# Side-chain substitutions in a minibinder against a Pseudomonas response regulator

The target was a response regulator from Pseudomonas, possibly a single domain of it.

Target sequence: MKATGALWADRMKDLRVLVVEDDTLVSLFVEALFESVGVGHGVQVAQSLDTGQWLAESGEFDVALLDVYLGGEPSFVVAHTLQQRGIPFAFASGFASGEVQARFPGVPLLAKPFKAAELEAVLRALLA

Starting binder sequence: MPSARVVARVFASLGGFRDRALVRRYEREVLAELRRYVEEERRRGRRLSRREMKRALRAIMAREYRRRMRQ

Modelled complex:
Amino acid sequence: MKATGALWADRMKDLRVLVVEDDTLVSLFVEALFESVGVGHGVQVAQSLDTGQWLAESGEFDVALLDVYLGGEPSFVVAHTLQQRGIPFAFASGFASGEVQARFPGVPLLAKPFKAAELEAVLRALLA
Amino acid sequence: MPSARVVARVFASLGGFRDRALVRRYEREVLAELRRYVEEERRRGRRLSRREMKRALRAIMAREYRRRMRQ
Repeated sequence: MKATGALWADRMKDLRVLVVEDDTLVSLFVEALFESVGVGHGVQVAQSLDTGQWLAESGEFDVALLDVYLGGEPSFVVAHTLQQRGIPFAFASGFASGEVQARFPGVPLLAKPFKAAELEAVLRALLA
Repeated sequence: MPSARVVARVFASLGGFRDRALVRRYEREVLAELRRYVEEERRRGRRLSRREMKRALRAIMAREYRRRMRQ
């Protein structure tokens, strides 16, 4: 079931990614991580829950990566919208949280900071 | 100036390390250095664009990677 390297590389190159992350500098690091696994120019960053929600409702994305909290506010409304639209996603969290996994069973959780290899593994699982 | 290719090589090399704490420290230090740089520029009255911050990030990543390879 694994895609060949050429097919995967082609898929990553055109991948449309929503990243919801309120810290500008962290968002730049996350962009660099996506670039390192082969994503081209398709990373769009939302730095607020309002922007993230609008993009989740109206944008065209293949996958998303959501911080669990932005400024102490949970991103669960955005996560529900992504589920309703059938857009696969993972959470990113600086905190271990059983609550997130209970609320969103089967949604991968990436512990921040995460390596490029961990991001690639999650993308393969989400896009399988 | 460091390119996206240099950054990709840094991430590939970091992915080969078994010590996750070492990788976490590298990422933390890179972000801390970038934050210090951005704040210093703000104190000088300069507000960096996202493109300029991205360039600074790449430079910091390359420099911090080379420093660790010397150790």

All structures and binding effects described here were predicted by computation, and none was measured.

## 1. Phe11Val/Gly15Thr

With Phe11Val/Gly15Thr in the binder's first helix, predicted affinity fell far below that of the starting design, which remained the template, or best design so far. Phe11 had packed against the target's Phe29, Ala32, Leu33 and Ser36, while Gly15 grazed its Lys115. The variant had no reliable pose. Valine may have been too short for that largely nonpolar patch, though threonine could also have contributed.

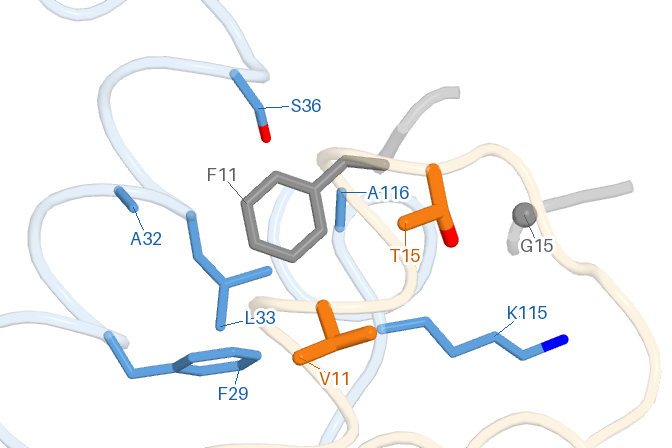
Phe11Val/Gly15Thr laid onto the earlier pose near Phe29, Leu33 and Lys115, with old side chains gray, new ones orange and target residues blue. Each close-up shows one of several predicted models, with close polar atoms joined by dashes; a bond that most other predictions lack is treated as absent in the text.

## 2. Leu14Gln/Leu31Lys

Leu14Gln/Leu31Lys came out far behind in the prediction and was dropped. Leu14, in helix 1, had only brushed the target's Lys115, but Leu31, in helix 2, had rested on its Leu25, Val26 and Phe29. No dependable binding arrangement emerged. Burying a charge among those hydrophobic residues was one plausible cost.

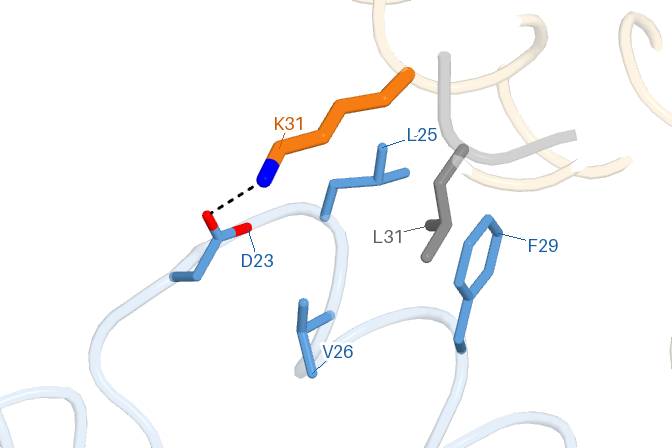
Leu31Lys beside the target's Leu25, Val26 and Phe29.

## 3. Arg24Met/Leu57Tyr

Arg24Met/Leu57Tyr was a much poorer predicted binder, so the template stood. Arg24, in helix 2, had lain against the target's Pro113, and Leu57, in helix 3, against its Leu28 and Phe29. The model could not place the variant confidently. Tyrosine might have crowded a space suited to leucine, but the substitutions were not tested separately.

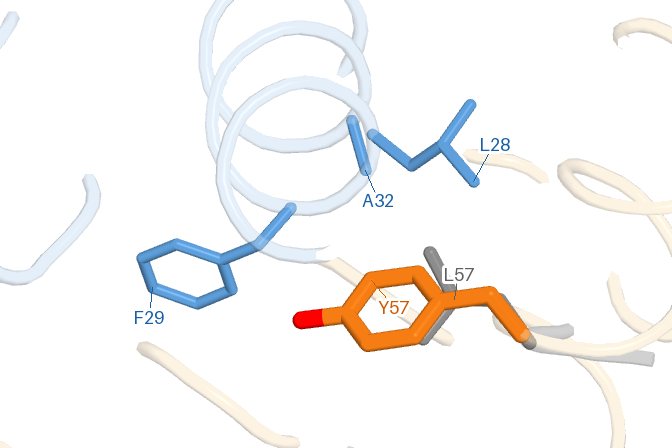
Leu57Tyr near the target's Leu28, Phe29 and Ala32.

## 4. Arg50His/Met61Val

Predicted affinity decreased sharply with Arg50His/Met61Val, both in helix 3, and neither was kept. Arg50 had hydrogen-bonded to the target's Ser27, packed on Leu28 and formed a salt bridge with Glu31, while Met61 had covered Phe29. The new pose was uncertain. Both replacements were shorter, and histidine is mostly uncharged, so these contacts probably became harder to make.

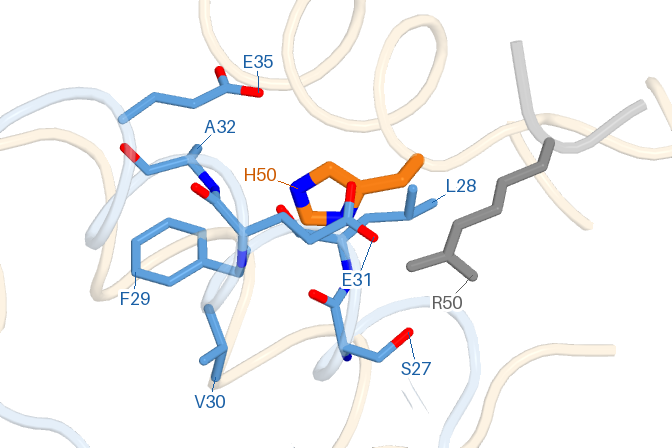
Arg50His laid onto the earlier pose, near the target's Ser27, Leu28 and Glu31.

## 5. Ser13Gly/Gly15Ser

Ser13Gly/Gly15Ser, in helix 1, came out ahead in the prediction and became the template. Position 13 made no steady target contact in either form. Where Gly15 had grazed the target's Lys115, Ser15 hydrogen-bonded to the backbone of Ala116 and Ala117. A small hydroxyl group suits exposed backbone at the start of a helix, and this likely outweighed the loss of binder Val23 from Lys115 and Met53 from Thr24.

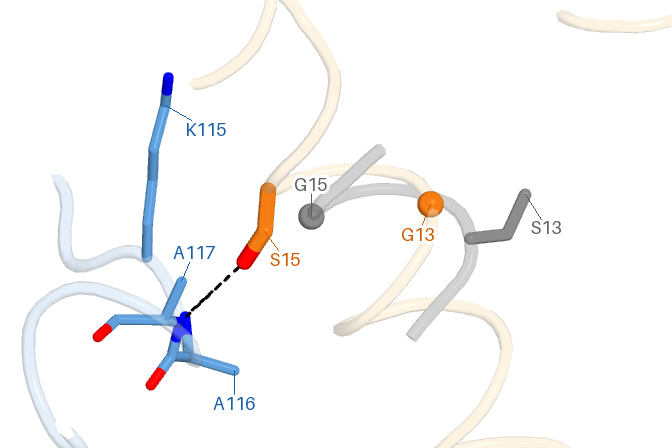
Gly15Ser and Ser13Gly, shown with the target's Lys115, Ala116 and Ala117.

## 6. Leu14Phe/Arg20His

Leu14Phe/Arg20His fell far behind the template in the prediction and was discarded. Phe14, like leucine, scarcely reached the target's Lys115. Arg20, in helix 2, had bonded to the Pro113 backbone and paired with Glu118, whereas histidine merely skimmed Glu118. Binder Phe11 gained packing on Ala116 and Val23 on Lys115, but Ser15 lost its bonds to Ala116 and Ala117. Either substitution could have disturbed this polar region.

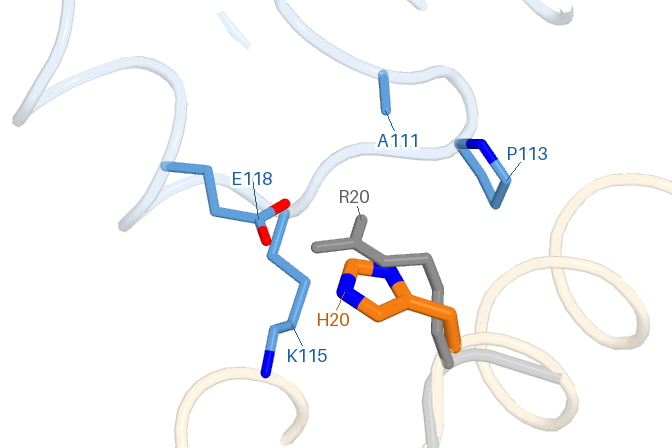
Arg20His near the target's Pro113, Lys115 and Glu118.

## 7. Leu14Tyr/Arg58His

Leu14Tyr/Arg58His was also a far poorer predicted binder and was set aside. Tyr14 made no steady target contact, and His58, in helix 3, gave up arginine's salt bridge with the target's Glu35. Binder Val23 regained Lys115, but Leu31 left Val26, and Ser15 again lost its bonds to Ala116 and Ala117. That repeated loss suggested that a bulky ring at position 14 displaced its neighbor.

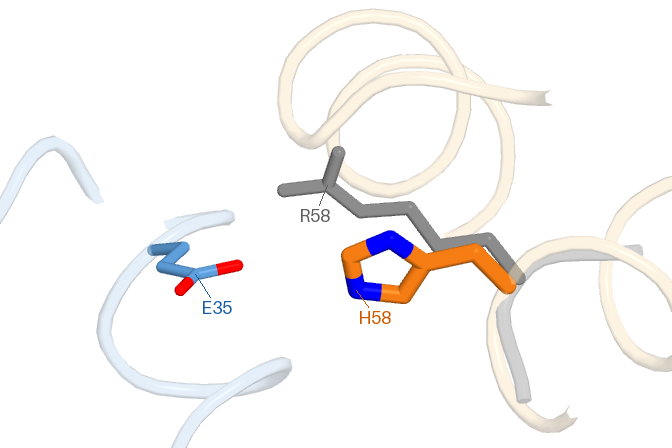
Arg58His beside the target's Glu35.

## 8. Leu14Val/Ser15Lys

With Leu14Val/Ser15Lys, predicted affinity dropped steeply, leaving the template unchanged. Neither new residue held a steady target contact. Serine's backbone bonds disappeared, as did the backbone bond from Phe17, in the binder's loop, to the target's Lys115. A long, positive side chain was probably a poor substitute for a small hydroxyl so near another lysine, although Val14 may have shared the blame.

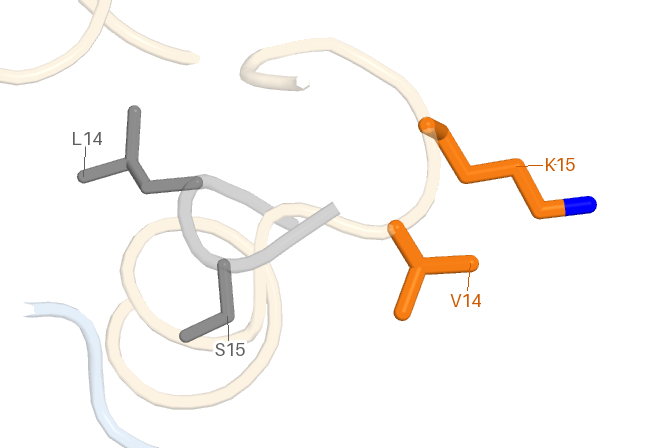
Ser15Lys and Leu14Val with the old binder laid onto the new pose, where no target residue lay close enough to be drawn.

## 9. Phe11Leu/Glu27Tyr

Predicted affinity increased with Phe11Leu/Glu27Tyr, which became the template. Leu11 preserved phenylalanine's contacts. In helix 2, Glu27 had packed only on the target's Phe29, whereas Tyr27 also reached Pro113 and Phe114 and hydrogen-bonded to the Phe114 backbone. Replacing a charge with a hydroxyl-bearing ring in this nonpolar setting was the likeliest benefit, though it was not isolated. Elsewhere, binder Ser15 lost its bond to Ala116, Val23 returned to Lys115, and Arg20 drew near that lysine's like charge.

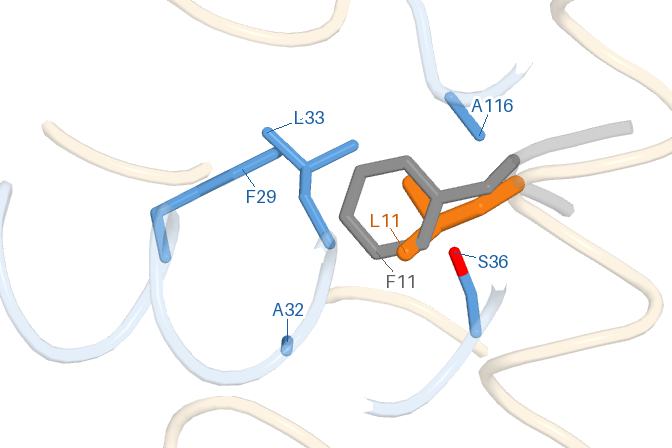
Phe11Leu against the target's Phe29, Ala32, Leu33 and Ser36.

## 10. Leu11Met/Arg50Pro

Leu11Met/Arg50Pro came out far behind in the prediction and was not retained. It altered the residue on the target's Leu33 patch and removed the arginine that engaged Ser27, Leu28 and Glu31. No trustworthy pose resulted. Proline cannot form a salt bridge and can distort a helix, but methionine's share of the loss was unknown.

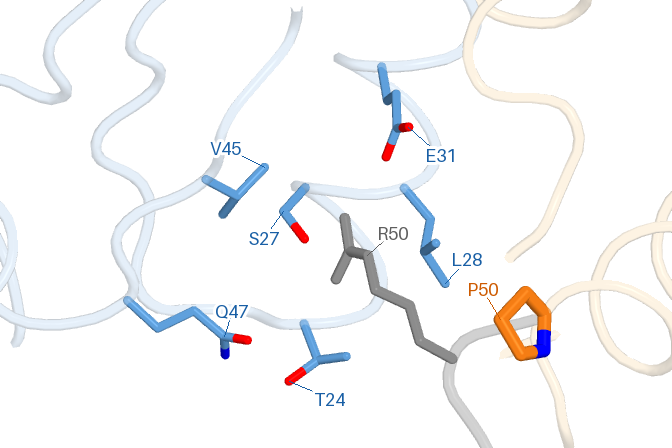
Arg50Pro laid onto the earlier pose, near the target's Ser27, Leu28 and Glu31.

## 11. Phe17Ile/Arg24Ala

Phe17Ile/Arg24Ala was a better predicted binder and took over as the template. Ile17 kept the loop's backbone bond to the target's Lys115, and Ala24 packed on Pro113 as arginine had. These unchanged contacts did not explain the gain, although they suggested that neither original side chain was essential.

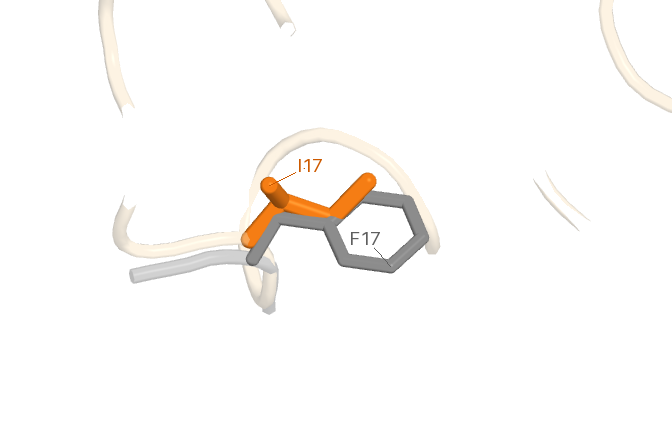
Phe17Ile, with no target residue near enough to be drawn.

## 12. Pro2Ala/Leu31Met

Pro2Ala/Leu31Met left predicted affinity about the same, and the template stayed. Position 2, near the binder's amino terminus, had no steady target contact either way. Met31 covered the target's Leu25, Val26 and Phe29 as leucine had, consistent with its similar hydrophobic bulk. Binder Val38 gained packing on Leu25 and Lys54 on Leu28, while Ser15 lost packing on Lys115, Ala24 on Pro113 and Val30 on Phe29.

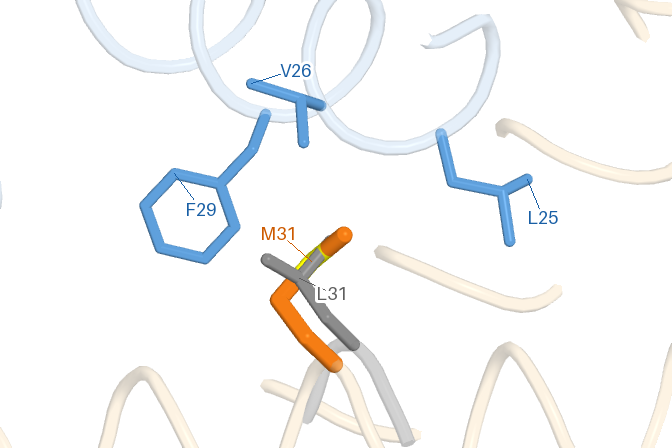
Leu31Met against the target's Leu25, Val26 and Phe29.

## 13. Gly16Arg/Arg20Asp

Gly16Arg/Arg20Asp came out roughly level in the prediction and was not adopted. Position 16, in helix 1, stayed clear of the target. Asp20 gave up arginine's bonds to the target's Pro113 and Glu118 but replaced the like-charge encounter with Lys115 with a salt bridge. Binder Ser15 exchanged its Lys115 contacts for a bond to the Ala116 backbone. With oppositely charged target residues nearby, either charge apparently found a partner at position 20.

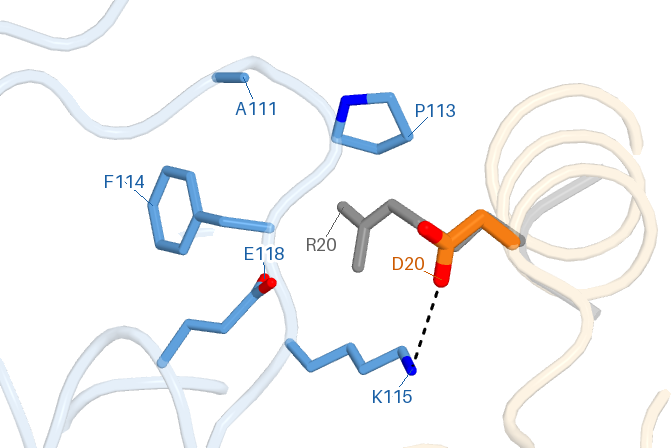
Arg20Asp near the target's Pro113, Lys115 and Glu118.

## 14. Gly16Arg/Leu31Met

Predicted affinity was essentially unchanged by Gly16Arg/Leu31Met, so the template was kept. Arg16 again found no steady partner, and Met31 maintained the packing on the target's Leu25, Val26 and Phe29. Binder Ser15 stopped packing on Lys115, with no evident penalty.

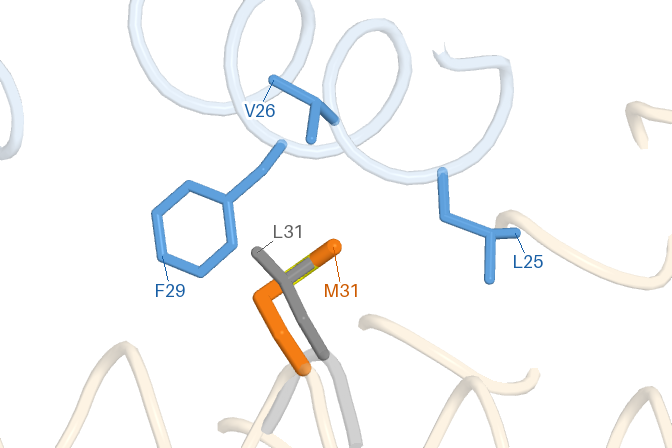
Leu31Met alongside the target's Leu25, Val26 and Phe29.

## 15. Leu11Met/Ala24Arg

Leu11Met/Ala24Arg was a far poorer predicted binder and was dropped. In this template Leu11 touched the target's Ala32, Leu33 and Ser36, and methionine added Phe29. Arg24 packed on Pro113 as alanine had, while binder Ala8 lost Ser36. These small shifts did not account for so large a decline. Earlier templates had carried Arg24, which cast some suspicion on Met11, but its return may also have undone the gain of variant 11.

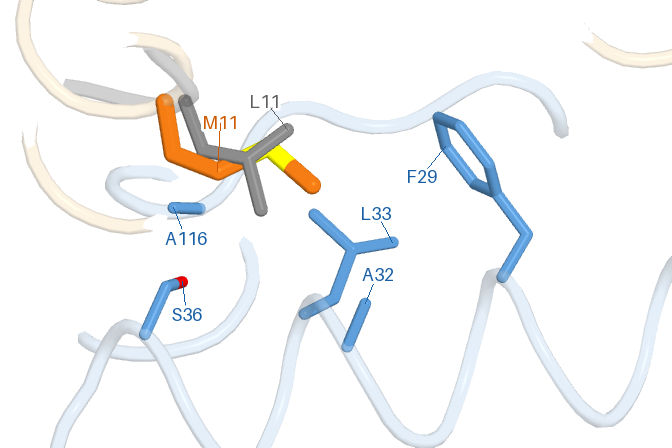
Leu11Met beside the target's Phe29, Ala32, Leu33 and Ser36.

## 16. Leu31Met/Arg55Ala

Leu31Met/Arg55Ala tied approximately with the template in the prediction and did not replace it. Met31 once more matched leucine's contacts, and position 55, in helix 3, had no steady target contact before or after. Binder Val38 gained the target's Leu25, while Ser15, Ala24 and Val30 lost their packing as in variant 12.

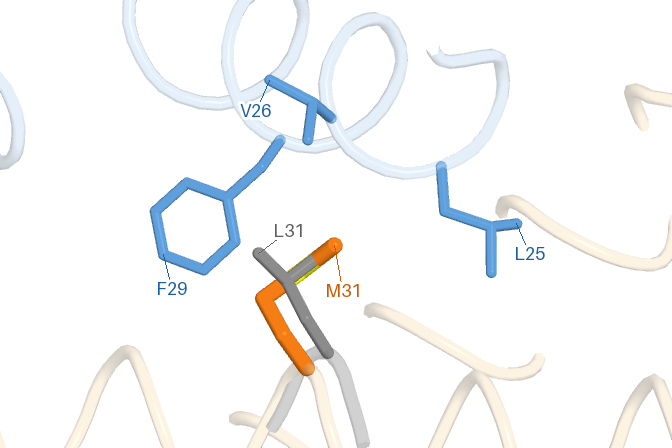
Leu31Met next to the target's Leu25, Val26 and Phe29.

## What the predictions favored

The best design was variant 11, carrying Phe11Leu/Ser13Gly/Gly15Ser/Phe17Ile/Arg24Ala/Glu27Tyr. It was a far better predicted binder than the starting design, with a confidently modelled interface.

Final binder sequence: MPSARVVARVLAGLSGIRDRALVARYYREVLAELRRYVEEERRRGRRLSRREMKRALRAIMAREYRRRMRQ

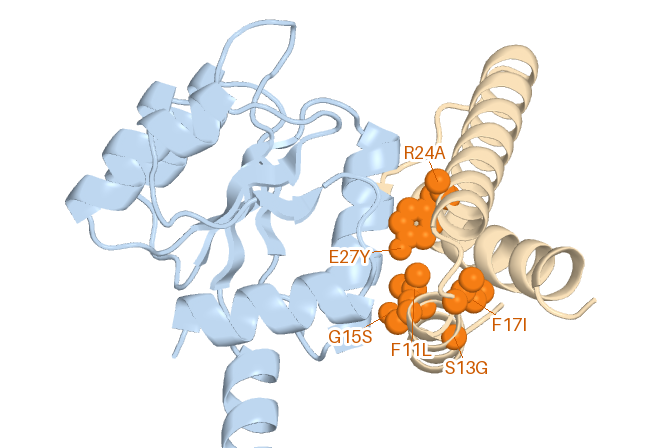
The final complex, with the target pale blue, the binder pale orange and side chains differing from the start as orange spheres.

The predictions favored hydrophobic cover for the target's Leu25, Val26, Leu28, Phe29, Ala32 and Leu33. The binder supplied it chiefly through Leu11, Leu31, Leu34, Leu57 and Met61, with methionine equally acceptable at position 31. Tyr27 linked that surface to the target's Pro113 and Phe114.

Around this core, the favored designs bonded to the target backbone near Lys115 through a small hydroxyl at position 15 and the main chain of position 17. Long, positive side chains at 50, 54 and 58 met the target's Glu31 and Glu35. Position 20 accepted arginine or aspartate, and alanine sufficed at 24.

Because substitutions came in pairs, the cautions were inferences. The predictions argued against valine or methionine at 11, threonine or lysine at 15, lysine at 31, tyrosine at 57, valine at 61, and histidine in place of the salt-bridging arginines or proline at 50. They also favored keeping Leu14: although it hardly touched the target, every variant that replaced it came out far behind.